# A nanobody at the surface of a prophage protein

The starting design is a 117-residue nanobody directed at a prophage protein, or possibly one domain of it. Every structure and binding outcome here comes from computation rather than experiment.

Target sequence: MSTPLKMELLIDGKKQTFTESFIPAGRILDALDLIETDNSDRKLRDVFEERVAFLAKVFTNPLATTEAIWNGFNAIDFDDRTFAIICKVAGVNPKKLQMATTPE

Starting nanobody: QVQLVESGGGLVQAGGSLRLSCAASGIDISFYDMAWYRQDPGKQRALVARITKDEDIDYDDSVKGRFTISRDNAKNTVHLQMNSLKPEDTAVYYCNAFWFSVRLKYWGQGTQVTVSS

This is the structural model for those sequences.
């Protein structure tokens, strides 16, 4: 049916891939909140902290802690890579969403 | 504090050209989708041209082939080259910066473009 959700982290100098084949439907609502919330009055730090907390909730492997997630992504592509995972949980295509979204 | 400052608007005869500029401060536009919107009295702002942080470009059908959006991330500026101007292009034009994936947005104060017959 659908491709399993994956997250690749660098842990102790080596790539480790985390996989989830079953994701409770409630995570869709969490993902949509992350995608749809206007953050213009918020610190970027707080927005990214919420993303990491979401990822740690979705990936059930005990090694996928918030600390491991913060340390395992390259800072330069953290936004793009974590957003792609959130969009996959929500069932949205990030490029289509980007082109369809107005800043209001 | 973030500021987007538009310039380059004004009065021009039909068939003429204008170049709008948007200078950003307080943000690094390399993280932002940049766009020009227009507003007609009593209407919502409408997209004219957008250039994403990855340089994908989208134009309203009415301006394709006449307008060109560009960005210079090193100078933190965005431009709209407006050629073959028509009276219907008359509007207030706004610069917009949008960090789509975090939904962080800023607007300029607008610059008037008036195209006379």
């Amino acid at each position: 049916m659908s491709t399993p959700l994956k997250m690749e982290l660098l842990i102790d100098g080596k790539k480790q891939t985390f996989t989830e084949s079953f994701i409770p439907a409630g995570r869709i609502l969490d993902a949509l909140d992350l995608i749809e919330t206007d953050n213009s009055d918020r610190k970027l730090r707080d927005v990214f902290e919420e993303r990491v907390a979401f990822l740690a909730k979705v990936f059930t492997n005990p090694l996928a802690t918030t600390e491991a997630i913060w340390n395992g992504f390259n800072a330069i592509d953290f936004d793009d890579r974590t957003f792609a995972i959130i969009c996959k949980v929500a069932g949205v295509n990030p490029k289509k969403l980007q082109m369809a979204t107005t800043p209001e | 504090q973030v500021q987007l400052v538009e310039s380059g608007g004004g009065l021009v005869q039909a068939g003429g050209s204008l170049r709008l500029s948007c200078a950003a401060s307080g943000i690094d536009i390399s993280f932002y989708d940049m766009a020009w919107y227009r507003q007609d009295p009593g209407k919502q702002r409408a997209l004219v041209a957008r250039i994403t942080k990855d340089e994908d470009i989208d134009y309203d059908d009415s301006v394709k082939g006449r307008f060109t959006i560009s960005r210079d991330n090193a100078k933190n500026t965005v431009h709209l080259q407006m050629n073959s101007l028509k009276p219907e292009d008359t509007a207030v034009y706004y610069c917009n910066a949008f960090w789509f994936s975090v939904r962080l947005k800023y607007w300029g104060q607008g610059t008037q473009v008036t195209v006379s017959s």

Residues are numbered sequentially along each chain, not by an antibody convention. The nanobody's third binding loop, CDR3, makes most of the contacts. Its Trp99, Phe100 and Val102 lie against the target's helices, while its residues 103 to 105 follow the target loop around Asp38. The target's C-terminal stretch, Gln98 to Glu104, runs across all three binding loops and the framework.

Each variant is built on the working design, the best so far, and compared with it. Substitutions always refer to the nanobody.

## Arg50Lys + Val102Pro + Lys105Arg

Arg50, in CDR2, hydrogen-bonds to the backbone of target Met99 and Thr101. Val102 rests on target Leu44, Val47 and Phe48, and Lys105 forms a salt bridge with target Asp38.

The change is predicted to hurt binding badly. No reliable pose emerges. Proline may disturb the backbone hydrogen bond from position 102 to target Asn39, but the three effects cannot be separated.

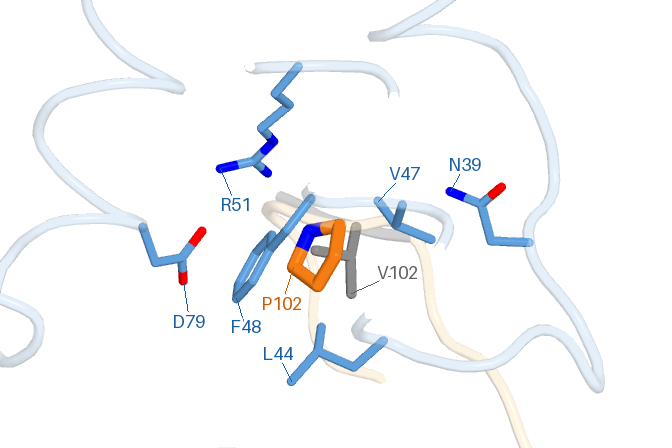
Val102Pro near target Asn39, Leu44 and Phe48, with the old side chain gray, the new one orange and target residues blue. The close-ups each come from a single predicted structure, whose polar contacts are dashed; the discussion ignores those that don't recur across predictions.

## Leu104Ser + Lys105Tyr + Tyr106Phe

Leu104 leans on target Ser40, Lys105 reaches target Asp38 and Pro103, and Tyr106 has no steady partner.

This variant is predicted to bind more tightly, and it becomes the working design. Tyr105 hydrogen-bonds to target Asp38 and packs against it and Pro103, while Ser104 and Phe106 only graze the target. A ring offering both packing and a polar tip is a plausible source of the gain.

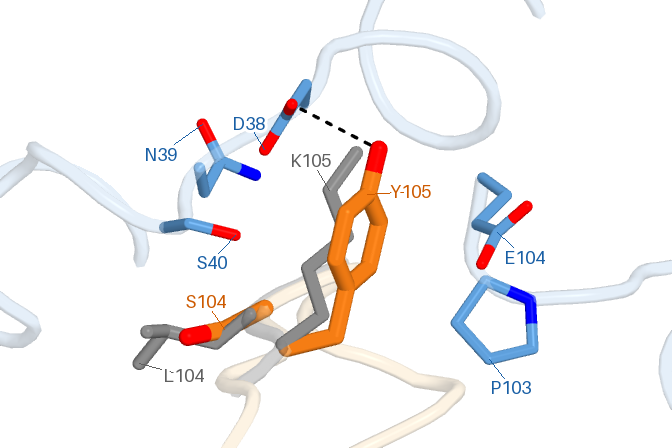
Lys105Tyr and Leu104Ser beside target Asp38, Ser40 and Pro103.

## Val102Leu + Tyr105Asn

Val102 fills the hydrophobic patch at target Leu44, Val47 and Phe48, and Tyr105 spans target Asp38 and Pro103.

Predicted binding is sharply reduced. Leu102 retains only Phe48 of that patch, and Asn105 no longer reaches target Asp38. Both a differently branched side chain and a shorter one appear to fit less well.

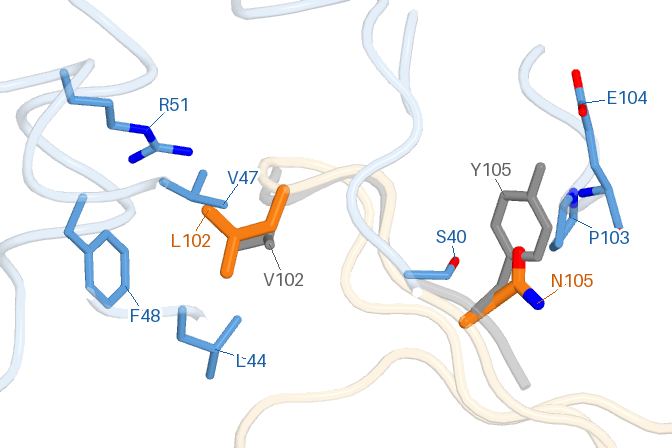
Val102Leu and Tyr105Asn with target Leu44, Phe48 and Pro103.

## Asp33Ala + Phe98Trp + Val102Asn

Asp33, in CDR1, hydrogen-bonds to target Gln98. Phe98 lies on target Thr101 and Pro103, and Val102 on the hydrophobic patch.

The modelled variant associates less readily than the working design. Ala33 makes no lasting contact and polar Asn102 leaves the patch, either of which could account for the predicted loss. Trp98 still packs, against target Thr102 and Pro103.

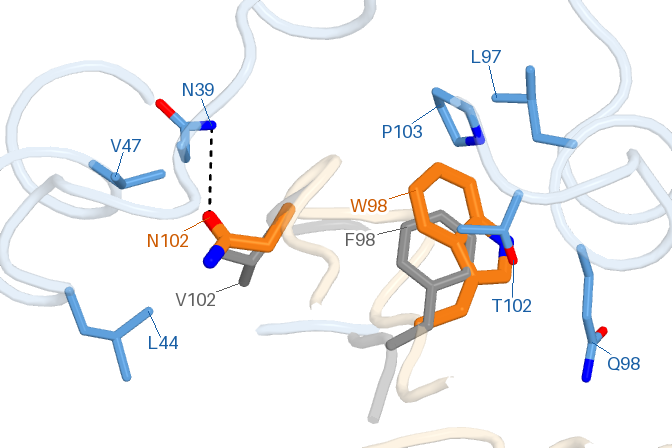
Val102Asn and Phe98Trp with target Leu44, Val47, Thr102 and Pro103.

## Asn96Asp + Phe98Met + Ser101Met

Asn96 and Phe98 both touch target Pro103. Ser101 hydrogen-bonds to target Asp79 and, through its backbone, to Arg51.

These substitutions are expected to weaken binding greatly, and no dependable pose is found. Methionine at 101 lacks the hydroxyl and may be too long for the site, although the new charge at 96 or the lost ring at 98 could also be responsible.

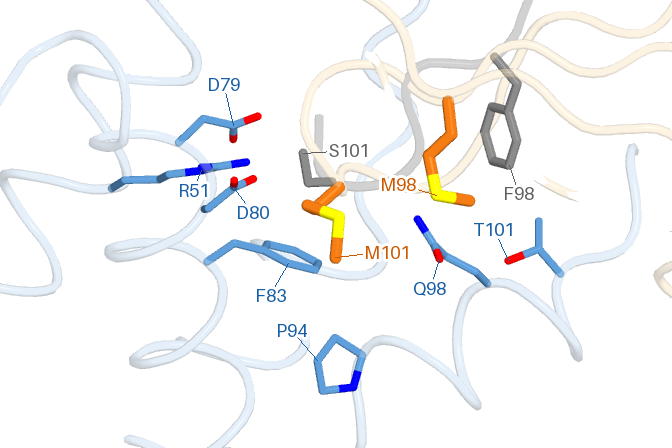
Ser101Met and Phe98Met with target Arg51, Asp79 and Thr101.

## Phe98Leu + Val102Thr

Phe98 supports the target's C-terminal stretch, and Val102 covers the hydrophobic patch.

The variant is predicted to bind far less tightly. Thr102 keeps valine's contacts, whereas Leu98 only brushes target Pro103. This points to the missing ring, though burying threonine's hydroxyl may also carry a cost.

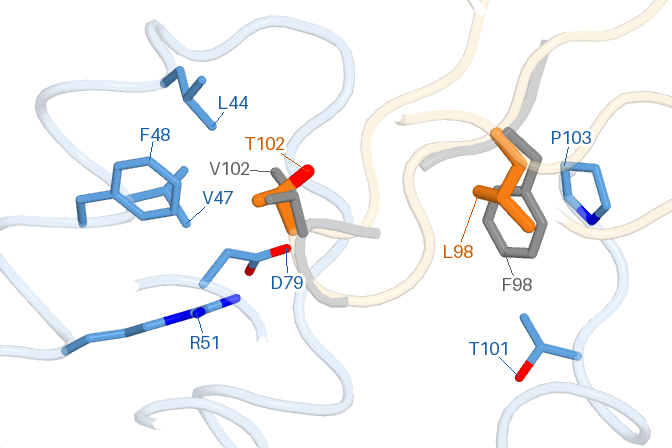
Val102Thr and Phe98Leu with target Leu44, Phe48 and Pro103.

## Asn96Met + Phe100Tyr

Asn96 touches target Pro103, and Phe100 sits among target Phe83, Leu97, Gln98 and Thr101.

Computed binding improves, and both substitutions enter the working design. Met96 has no steady partner and Tyr100 packs on just Phe83 and Gln98 of the target, so their own contacts do not explain the gain. Elsewhere, nanobody Arg50 regains a hydrogen bond to the backbone of target Met99, which may contribute.

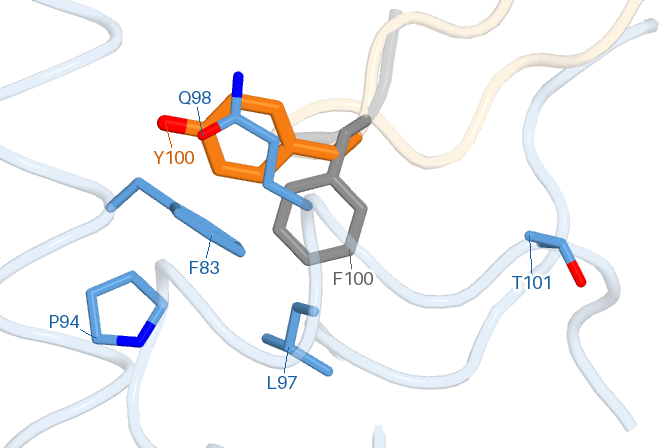
Phe100Tyr among target Phe83, Leu97 and Gln98.

## Tyr100Val + Arg103Asn

Tyr100 contacts target Phe83 and Gln98. Arg103 lies along target Glu36 to Asp38 and pairs backbones with Asn39.

The variant is predicted to associate about as readily as the working design, which is retained. Val100 touches target Leu97, and Asn103 hydrogen-bonds to the target backbone from Ile35 to Thr37. These contacts, with new packing around target Met99, may offset those lost.

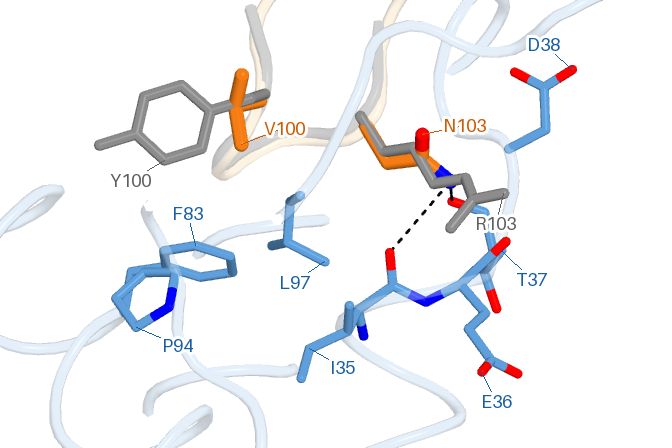
Arg103Asn and Tyr100Val with target Ile35, Thr37 and Leu97.

## Asp33Leu + Tyr105Phe

Asp33 hydrogen-bonds to target Gln98. In the current model, Tyr105 packs on target Pro103 and holds Ser40 through its backbone.

The change is predicted to hurt binding. Phe105 keeps those contacts and also touches target Asp38, while Leu33 meets Gln98 without a hydrogen bond. Losing that polar link is a likely cause, though the missing tyrosine hydroxyl may matter too.

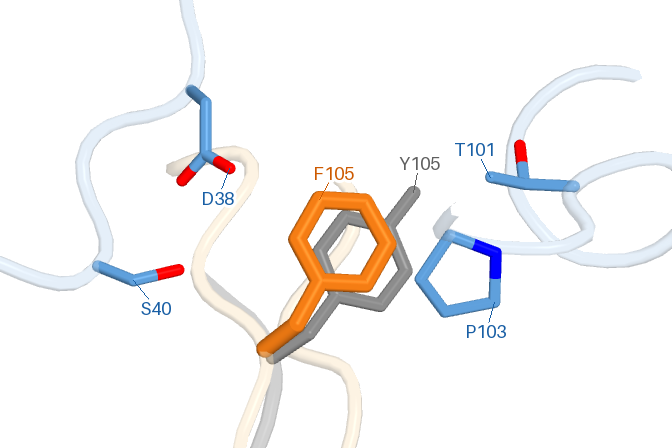
Tyr105Phe near target Asp38, Ser40 and Pro103.

## Met96Asn + Arg103Gly

Met96 makes no steady contact, and Arg103 extends along target Glu36 to Asp38.

The variant is expected to bind more tightly and becomes the working design. The restored Asn96 hydrogen-bonds to target Thr102, and framework Tyr37 and Arg45 engage target Thr102 and Glu104, respectively. Gly103 preserves the backbone pairing with target Asn39. The benefit may come from firmer anchoring of the target's tail.

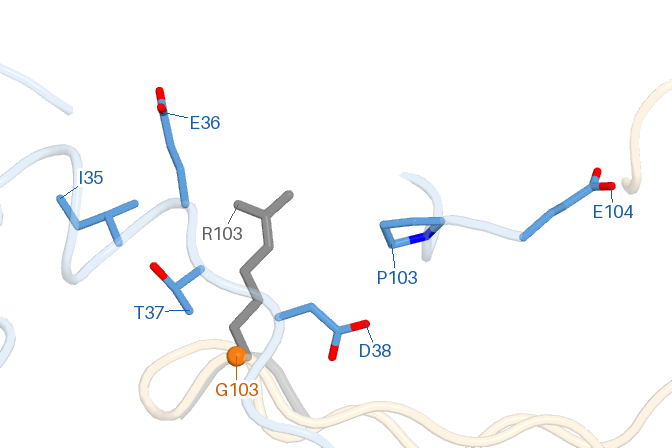
Arg103Gly beside target Glu36, Thr37 and Asp38.

## Phe98Ser + Val102His

Phe98 now packs on target Thr102, and Val102 on target Leu44 and Phe48.

Predicted binding falls steeply. Ser98 loses touch with the target, and framework contacts to the tail disappear. His102 reaches target Asn39, Leu44 and Val47 but not Phe48. A vacated space at 98 and a polar ring at 102 could both be responsible.

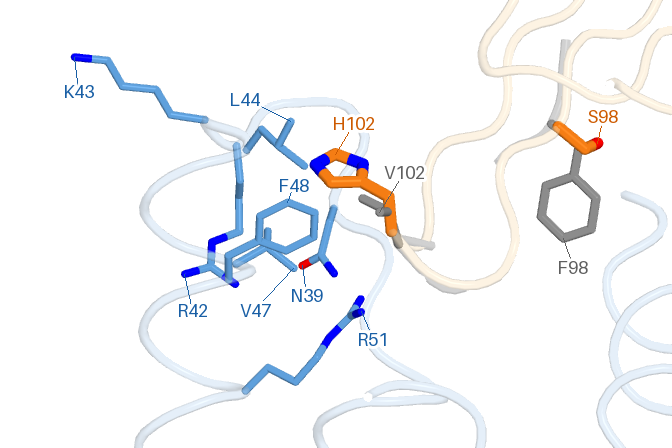
Val102His and Phe98Ser with target Asn39, Leu44 and Val47.

## Phe98Ala + Phe106Asn

Phe98 rests on target Thr102, and Phe106 on target Ser40.

The modelled variant associates much less readily. Neither new residue holds a contact, and hydrogen bonds to target Gln98, Thr102 and Glu104 are lost. With nanobody Val102 untouched, the result strengthens the inference that the ring at 98 helps seat the target's tail, although position 106 may share the cost.

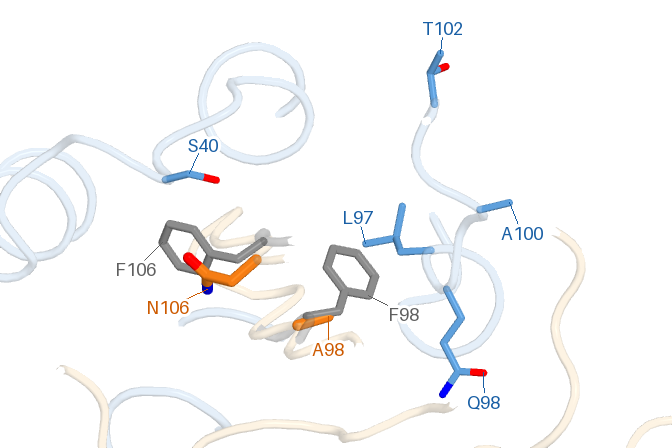
Phe98Ala and Phe106Asn with target Ser40 and Thr102.

## Tyr100Ile + Tyr105Asp

Tyr100 packs on target Phe83, Leu97 and Gln98. Tyr105 hydrogen-bonds to target Asp38 and packs on Thr102 and Pro103.

The pair is expected to damage binding severely. The pose shifts, Ile100 barely reaches target Phe83 and Pro94, and Asp105 moves against target Met99. Since valine was tolerated at 100 in another pairing, the likelier cause is exchanging the ring at 105 for a negative charge near target Asp38.

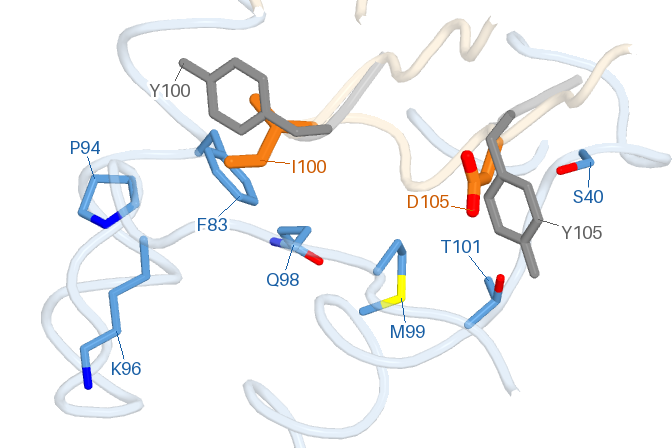
Tyr105Asp and Tyr100Ile with target Ser40, Phe83, Pro94 and Met99.

## Ser101Thr + Gly103Arg

Ser101 contacts target Arg51, Asp79 and Phe83, while Gly103 pairs with the backbone of target Asn39.

The variant is predicted to bind about as well as the working design, which stays in place. Threonine reproduces serine's contacts, and Arg103 again lies along target Glu36 to Asp38. Those additions bring no net gain, suggesting that the backbone matters more than the side chain at 103.

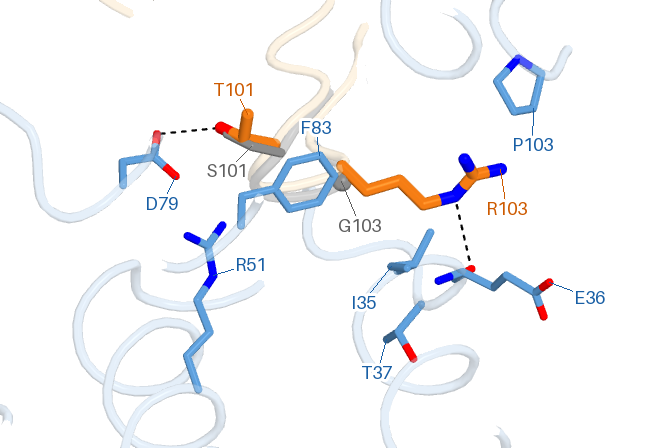
Gly103Arg and Ser101Thr with target Glu36, Arg51 and Asp79.

## Asp33Ser + Phe106Lys

Asp33 hydrogen-bonds to target Gln98, and Phe106 packs on target Ser40.

Computed binding is reduced. Ser33 scarcely touches target Gln98, probably because it is shorter. Lys106 gains a hydrogen bond to the backbone of target Ser40, but neighboring Tyr105 loses its bond to target Asp38.

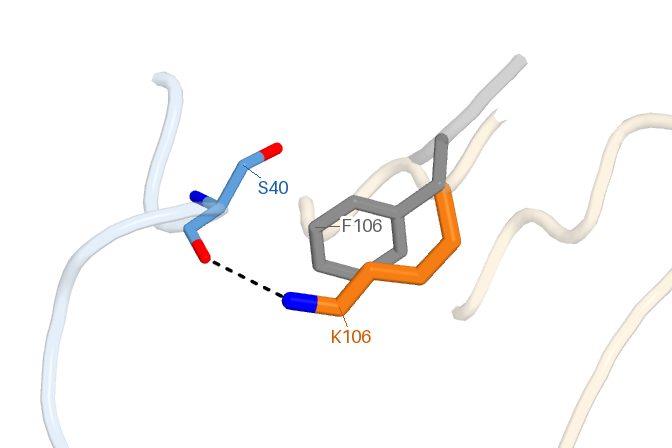
Phe106Lys beside target Ser40.

## Asp33Glu + Val102Ile + Tyr105Asn

Asp33 holds target Gln98, Val102 sits on the hydrophobic patch, and Tyr105 bridges target Asp38 and the tail.

The variant is predicted to associate far less readily. Ile102 covers the patch, but Glu33 only grazes target Gln98 despite keeping the charge, and Asn105 loses target Asp38 and Pro103. The contacts therefore implicate positions 33 and 105 more than 102.

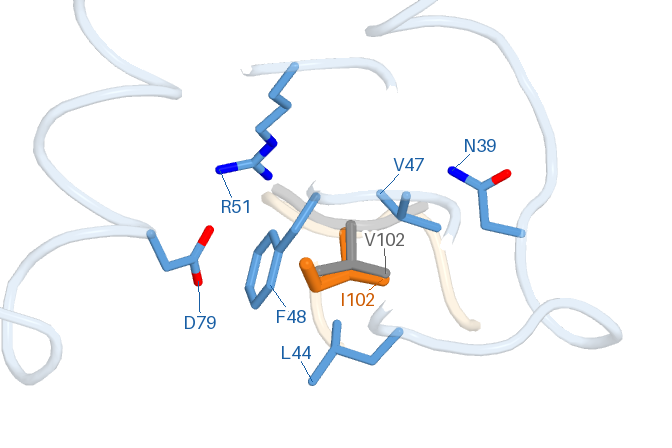
Val102Ile with target Leu44, Val47 and Phe48.

## What this target asks of a binder

The best design comes from the Met96Asn + Arg103Gly step and differs from the start by Phe100Tyr + Arg103Gly + Leu104Ser + Lys105Tyr + Tyr106Phe. Its interface is modelled with confidence, and its predicted binding is far better than the starting design's.

Final nanobody: QVQLVESGGGLVQAGGSLRLSCAASGIDISFYDMAWYRQDPGKQRALVARITKDEDIDYDDSVKGRFTISRDNAKNTVHLQMNSLKPEDTAVYYCNAFWYSVGSYFWGQGTQVTVSS

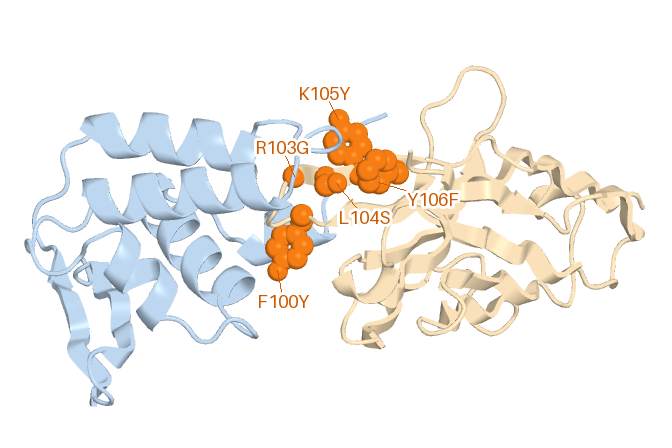
The final complex, with the target pale blue, the nanobody pale orange and the side chains that differ from the start as orange spheres.

Because substitutions were tested in groups, each preference is an inference. The predictions favor a CDR3 that holds the target's helices, its Asp38 loop and its tail together. On the helices, the nanobody uses Trp99, a small hydroxyl-bearing residue at 101 for target Asp79, and compact, hydrophobic Val102 for target Leu44 and Phe48. Toward the tail, the models favor Phe98, Asn96, an Asp33 that reaches target Gln98, and a Tyr105 that also links to target Asp38.

Nanobody positions 100 and 103 appear more tolerant, with backbone pairing to target Asn39 the constant feature at 103. The predictions argue against small or nonaromatic residues at 98, short polar or acidic ones at 105, and replacing Asp33 or Val102, even with close chemical relatives.